# Reshaping an antibody interface against a Saccharothrix DUF2795 protein

The starting design was an antibody Fv modeled against a DUF2795 domain-containing protein from Saccharothrix.

Target sequence: MPEPTVRDHLRDCLAEVAFPASRNTLLDAAIGHGDPTAVQALREIPKRDYADLSAVFAAVSAEDPGA

Starting design: VH: EVQLVQSGAEVKKPGASVKVSCKASGFKSKLPYAHWVRQRPGQGLEWIGWIDADLNYAMFDPKFQGKARITVDASISTAYLELSRLRSDDTAVYYCSRGYLKYWGQGTLVTVSS VL: AVVMTQTPLSLPVTLGQPASISCKSSQSLVFEDDFMFLNWFQQRPGQSPKRLIYLASRRDSGVPDRFSGSGSGTDFTLKISRVEAEDLGVYYCWQYQQDPHTFGQGTKLEIK

Backbone model:
Amino acid sequence: MPEPTVRDHLRDCLAEVAFPASRNTLLDAAIGHGDPTAVQALREIPKRDYADLSAVFAAVSAEDPGA
Amino acid sequence: EVQLVQSGAEVKKPGASVKVSCKASGFKSKLPYAHWVRQRPGQGLEWIGWIDADLNYAMFDPKFQGKARITVDASISTAYLELSRLRSDDTAVYYCSRGYLKYWGQGTLVTVSS
Amino acid sequence: AVVMTQTPLSLPVTLGQPASISCKSSQSLVFEDDFMFLNWFQQRPGQSPKRLIYLASRRDSGVPDRFSGSGSGTDFTLKISRVEAEDLGVYYCWQYQQDPHTFGQGTKLEIK
Repeated sequence: MPEPTVRDHLRDCLAEVAFPASRNTLLDAAIGHGDPTAVQALREIPKRDYADLSAVFAAVSAEDPGA
Repeated sequence: EVQLVQSGAEVKKPGASVKVSCKASGFKSKLPYAHWVRQRPGQGLEWIGWIDADLNYAMFDPKFQGKARITVDASISTAYLELSRLRSDDTAVYYCSRGYLKYWGQGTLVTVSS
Repeated sequence: AVVMTQTPLSLPVTLGQPASISCKSSQSLVFEDDFMFLNWFQQRPGQSPKRLIYLASRRDSGVPDRFSGSGSGTDFTLKISRVEAEDLGVYYCWQYQQDPHTFGQGTKLEIK
């Protein structure tokens, strides 16, 4: 799971995204919302389709091994 | 509606400091990030820097390093620009912005004169 | 830092005619062949700047379709298909591919 604040940013930006969605669709939505926290997280995940928000969260967590 | 409202105009003497506030209202989320932009009289836009408190990140244009500080108080959805060691050529309108410069405050005139 | 160069710096126009403003960056603004991190802004006299275009070509809501943006890595263009009186002011490009973010010098659109 991503950090709680990062999850909040992603949930807010992606609330109206129709899944499944490509990484580029997700990144486009975050840029349109103007949310740099979400944009930074989404720039780092693999360029593929994501089935739902949980899949996005899993990908973001894999790119940030945490502490 | 969505607004960024800045504090009022300031008149300062050389060597002083100033702190400009920018309060966000109507936004769905907290305000953990902000950009600040300067416009001196008759001149173009100059990007000062930005902060994202949720990324623990701040970056400034090199000419503002050590002169500008940007902070955020998320509990009141307010961003601040603090300028130190003011000179007469710091006289300008200072804008806050967010959303990759989609939303702009009304600007704050800071005048530095003896 | 990425240097943004706008041309022309002053653009006299006749109302109803097209206008074109160029912005060149010293480095590519492309991310993964998909996104060009460049925005265009309009500043009318006495007003705060207003964003017109983001990601080089995307109009913000409420921006008239006579405004269009395009680009190719380092070369970007803002076009106005038919200039109206309300379009007078200064236009800026801004890059956000790299920190520090940087503005172009501005292009003043004014009536001949």

All structures and outcomes here came from computation, and none was measured. Residues are numbered sequentially along each chain, not by an antibody scheme, and binder positions are marked VH or VL.

VH sat against target H9 and the stretch around P36. VL laid hydrophobic side chains on target L27 and I31, flanked by salt bridges to R23, D28 and K47. Each variant was made from, and compared with, the best design so far, called the incumbent.

## 1. VH Y33R/VL F35H

VH Y33 rested on target D35 and P36, while VL F35 covered target N24, L27, D28 and I31. According to the prediction, this variant bound far worse than the incumbent. No reliable pose emerged. Both replacements added polarity where aromatic rings had packed, so either could have been responsible.

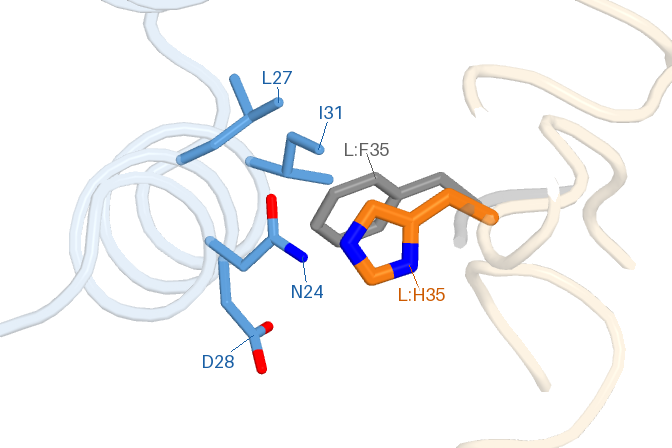
VL F35H laid onto the earlier pose, with the old side chain gray, the new one orange and target N24, L27, D28 and I31 blue. These views use one predicted model apiece and draw its polar contacts as dashes; the text follows the consensus of the predictions, so the two can differ.

## 2. VH G99V/VL Q97F

VH G99 only grazed target H33 and G34, as VL Q97 did target R43. When the pair was modeled, the complex was stabilized, and the variant became the incumbent. VH V99 packed against H33 and G34, VL F97 still just brushed R43, and VH Y33 gained a hydrogen bond to target D35. Valine plausibly filled space that glycine had left empty, although its effect was not isolated.

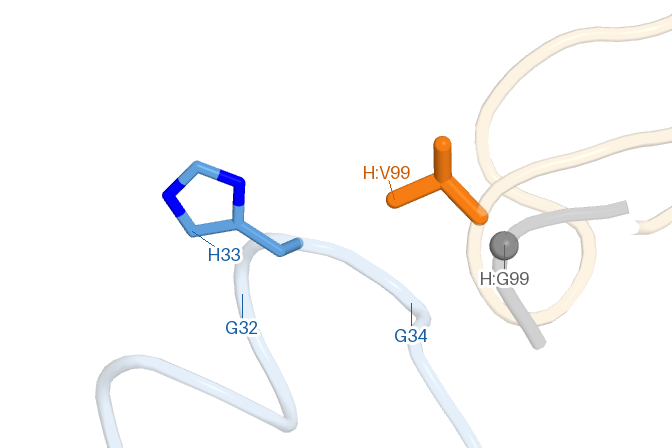
VH G99V beside target G32, H33 and G34.

## 3. VH D54Q/VH Y100I

VH D54 hydrogen-bonded to target H9, and VH Y100 lay across target I31, G34, P36 and V39. The replacements were predicted to reduce affinity sharply. The variant could not be placed with confidence. Branched isoleucine may have covered that patch less well than a flat ring, but the change near H9 could also have mattered.

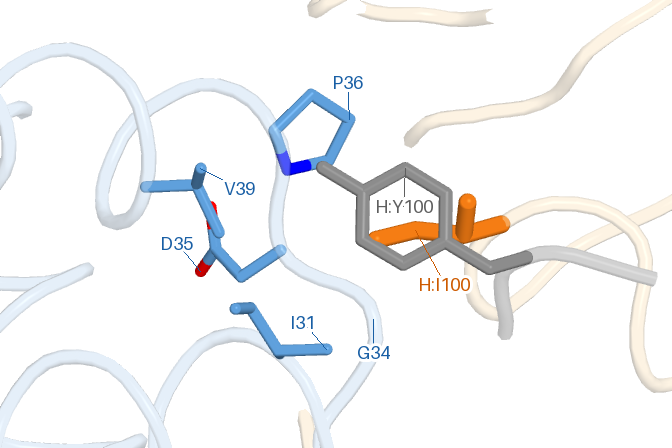
VH Y100I beside target I31, G34, P36 and V39.

## 4. VH Y100F/VL F37Q

VH Y100 covered that same patch, sharing target I31 and V39 with VL F37. One would expect this variant, as modeled, to bind much more weakly. It yielded no dependable pose. Phenylalanine kept the ring at VH 100, whereas glutamine put a polar amide where VL had met aliphatic side chains, making VL F37Q the likelier cause.

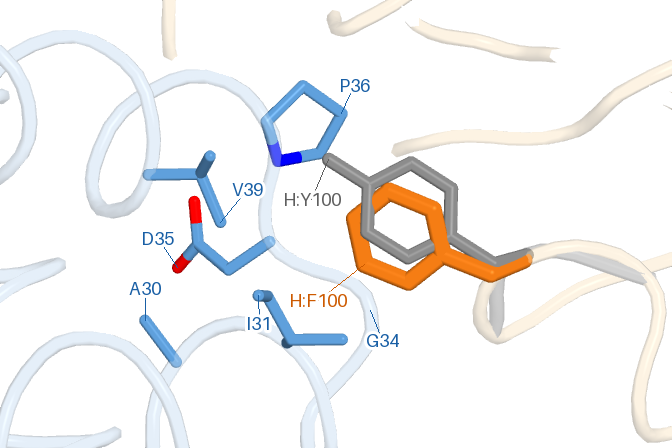
VH Y100F laid onto the earlier pose near target I31, G34, P36 and V39.

## 5. VH S29L/VL F31Y

VH S29 scarcely reached target D12, while VL F31 packed against target R23, L27 and R43. Predicted binding after these replacements was weaker. VL Y31 kept that packing and added hydrogen bonds to R23 and the R43 backbone. VH L29 made only glancing contacts, and VH P32 lost target H9. The new bonds may not have repaid the cost of stripping water from a hydroxyl, or leucine may have disturbed its loop.

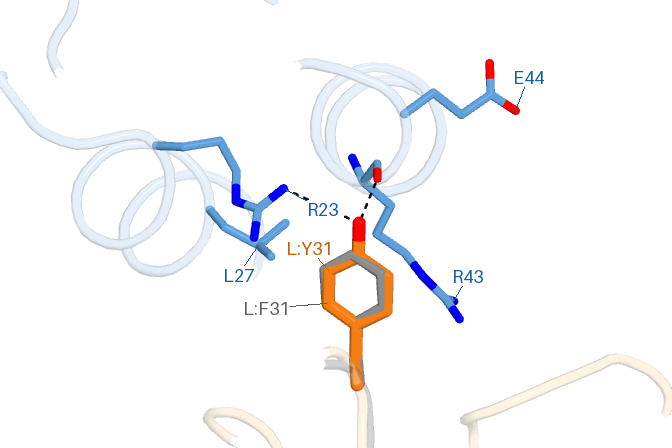
VL F31Y beside target R23, L27, R43 and E44.

## 6. VH Y33F/VH L55S

VH Y33 hydrogen-bonded to target H9, D35 and T37 and packed against H9, D35 and P36; VH L55 touched target T5. What the pair did was boost predicted binding, and both replacements were carried forward. VH F33 kept the packing without the hydrogen bonds, and VH S55 made no lasting contact. Nearby, VH L31 gained target D8 and H9, and the VH K30 backbone bonded to target D12. A resettled CDR-H1 loop may have outweighed the lost bonds.

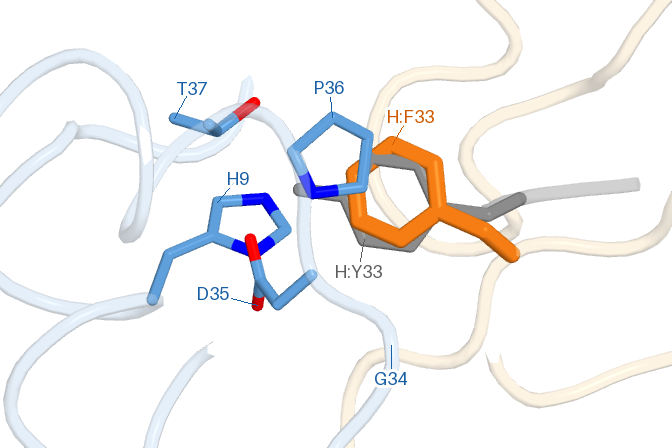
VH Y33F beside target H9, D35, P36 and T37.

## 7. VH P32R/VH D54K

In the new incumbent, neither residue touched the target steadily. The prediction had this variant binding worse. Both new side chains formed salt bridges with target D8, and VH R32 also engaged target H9. However, VH S29 and K30 lost their hydrogen bonds to target D12, and VH L31 left D8. The charge pairs apparently came at the expense of a more useful loop arrangement.

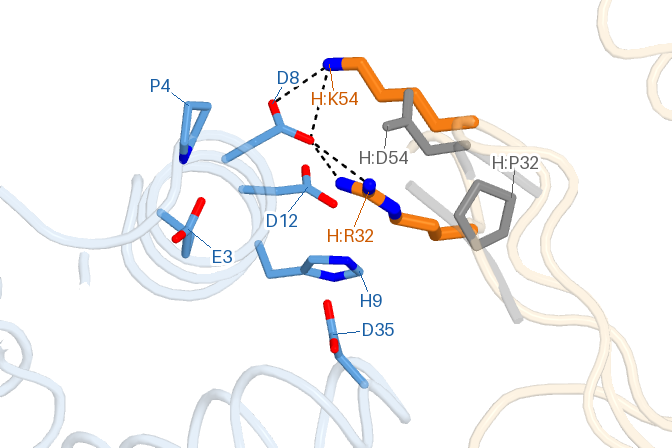
VH P32R/VH D54K beside target D8, H9 and D12.

## 8. VH Y57E/VL E32D

VH Y57 had no persistent target contact, and VL E32 formed a salt bridge with target R23. When these replacements were modeled, the complex was destabilized. The shorter VL D32 kept the bridge, and VH E57 stayed unengaged. The VH K30 bond to target D12 disappeared while VH D52 gained one to target T37, so the contacts offered no clear explanation.

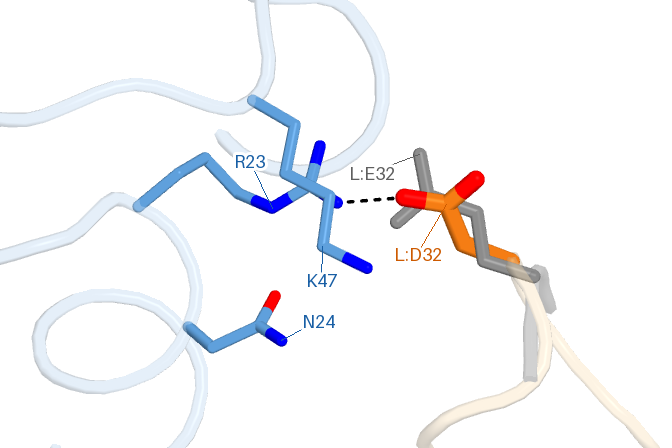
VL E32D beside target R23, N24 and K47.

## 9. VH S55D/VL F31Q

VH S55 had no stable partner on the target, while VL F31 leaned on target R23, L27 and R43. This pair was predicted to reduce affinity greatly. No trustworthy pose remained to inspect. Glutamine was probably a poor match for leucine and the hydrocarbon stems of the arginines, though the added aspartate could have contributed.

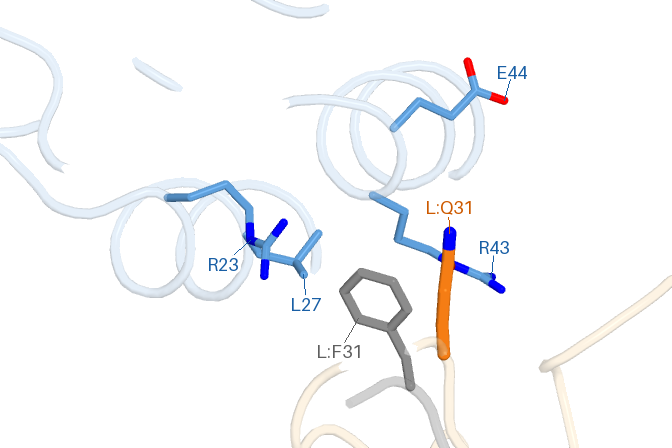
VL F31Q laid onto the earlier pose near target R23, L27 and R43.

## 10. VH L31S/VL F31W

VH L31 packed against target D8, H9 and D12, and VL F31 against target R23, L27 and R43. One would expect the resulting variant to bind far more weakly. VH S31 gave up leucine's packing and bonded to the backbone of target H33. VL W31 kept its partners, but VL F97 lost its hold on target R43. Lost packing in VH, crowding by tryptophan, or both could explain the drop.

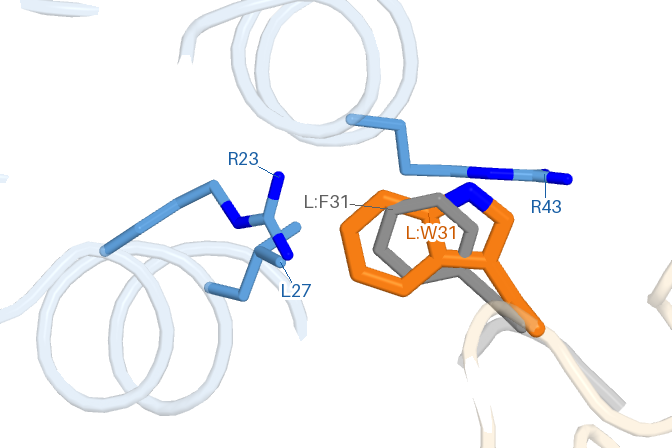
VL F31W beside target R23, L27 and R43.

## 11. VL F35I/VL R58F

VL F35 spanned target N24, L27, D28 and I31, and VL R58 formed a salt bridge with D28. Computed binding was much weaker, with no convincing pose. Phenylalanine could not supply arginine's charge, and isoleucine may have lacked the breadth to cover this helix face.

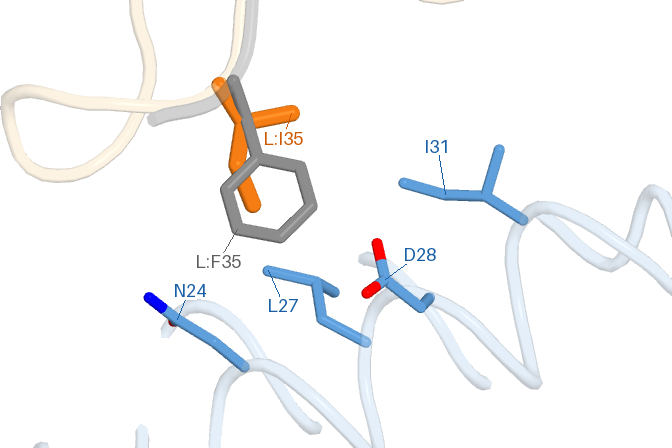
VL F35I laid onto the earlier pose near target N24, L27, D28 and I31.

## 12. VH S55G/VL F37M

VH S55 made no sustained contact, while VL F37 met target I31 and V39. In the model, the pair cut binding severely and left the pose uncertain. Methionine is hydrophobic but flexible, so this result, like the glutamine variant, suggested a need for a rigid ring at VL 37. Glycine might also have loosened CDR-H2.

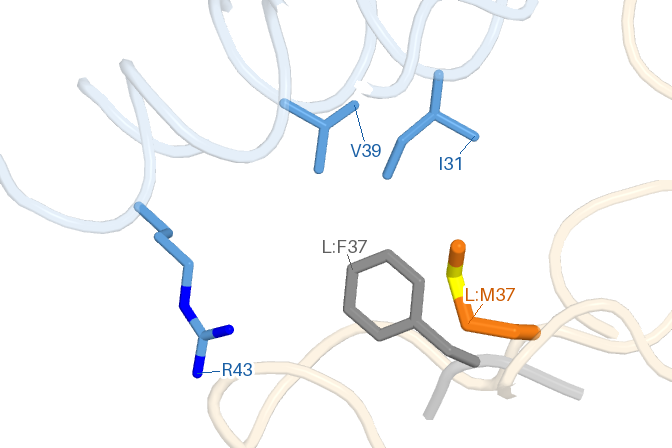
VL F37M beside target I31, V39 and R43.

## 13. VH D54E/VL F35N

VH D54 lacked a steady contact, and VL F35 lay over target N24, L27, D28 and I31. According to the prediction, this variant bound far worse, without a reliable placement. Histidine, isoleucine and asparagine at VL 35 had each accompanied a large loss, implicating the missing phenylalanine, although none was tested alone.

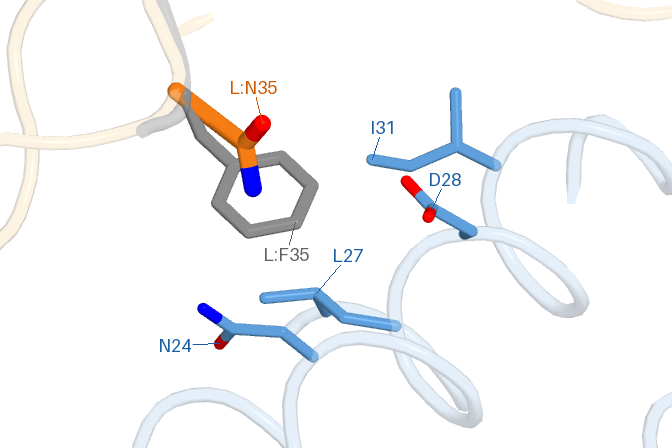
VL F35N laid onto the earlier pose near target N24, L27, D28 and I31.

## 14. VH Y100F/VL H101Y

VH Y100 contacted target I31, G34 and P36, whereas VL H101 had no regular target contact. When this variant was modeled, the complex was stabilized, and it became the incumbent. VH F100 extended its packing to target D35 and V39, VH V99 regained target G34, and VL Y101 just brushed target P36. Losing the hydroxyl may have let the ring settle closer, though VL Y101 could have helped. This strengthened the case against VL F37Q in variant 4.

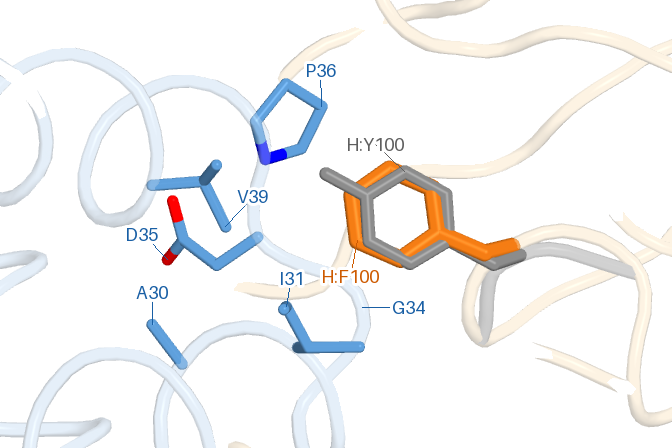
VH Y100F beside target I31, G34, D35, P36 and V39.

## 15. VL F31L/VL L55V

VL F31 touched target R23, L27 and R43, and VL L55 touched target I31. These replacements were predicted to leave affinity about the same, so the incumbent stayed. VL L31 held both arginines but not L27, and VL V55 still reached I31. VL F37 lost I31, and VL D34 lost its hydrogen bond to target N24. Smaller hydrophobic side chains seemed tolerable here.

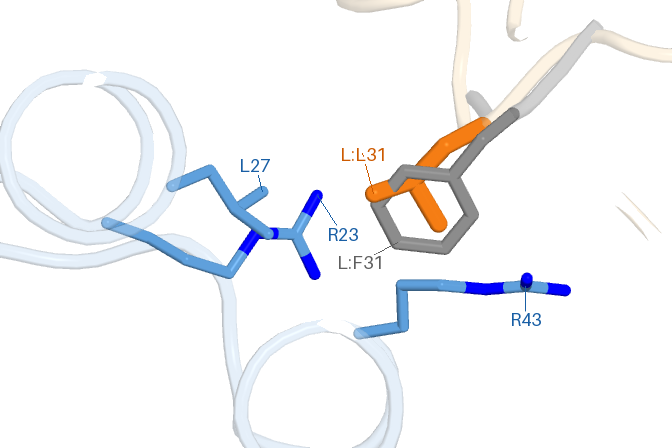
VL F31L beside target R23, L27 and R43.

## The final design and what the target wants

The best design was variant 14, carrying VH Y33F/L55S/G99V/Y100F and VL Q97F/H101Y. It was predicted to bind far better than the start, with a confidently modeled interface.

Final design: VH: EVQLVQSGAEVKKPGASVKVSCKASGFKSKLPFAHWVRQRPGQGLEWIGWIDADSNYAMFDPKFQGKARITVDASISTAYLELSRLRSDDTAVYYCSRVFLKYWGQGTLVTVSS VL: AVVMTQTPLSLPVTLGQPASISCKSSQSLVFEDDFMFLNWFQQRPGQSPKRLIYLASRRDSGVPDRFSGSGSGTDFTLKISRVEAEDLGVYYCWQYFQDPYTFGQGTKLEIK

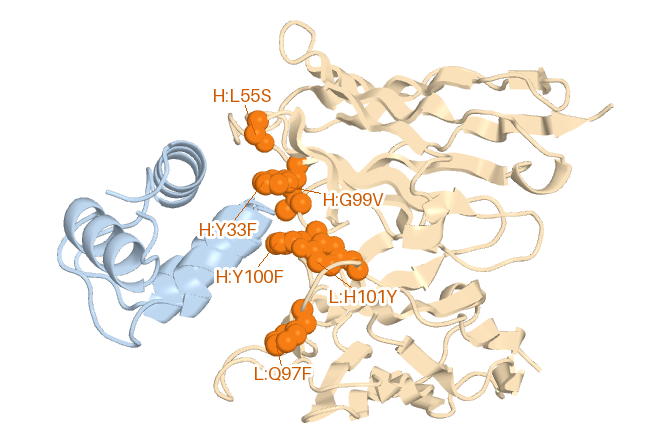
The final complex, with the target pale blue, the binder pale orange and side chains that differ from the start as orange spheres.

Because replacements came in pairs, preferences at single positions remained inferences. The predictions favored a core of phenylalanines: VH F33 on target H9, D35 and P36, VH F100 and VL F37 around target I31 and V39, and VL F35 on the helix bearing target L27. VH 99 suited a compact valine against target G34. VL 31 suited a moderately sized nonpolar side chain, either phenylalanine or leucine.

Around that core, the favored design kept VH L31 against target D8, H9 and D12, with VH S29 and K30 hydrogen-bonded to D12. Salt bridges linked VH K28 and VL E32, D34 and R58 to target E16, R23, K47 and D28, respectively.

The predictions argued against replacing VL F35 or F37, putting polar or bulkier residues at VL 31, and gaining hydrogen bonds or salt bridges at the cost of the fit of CDR-H1.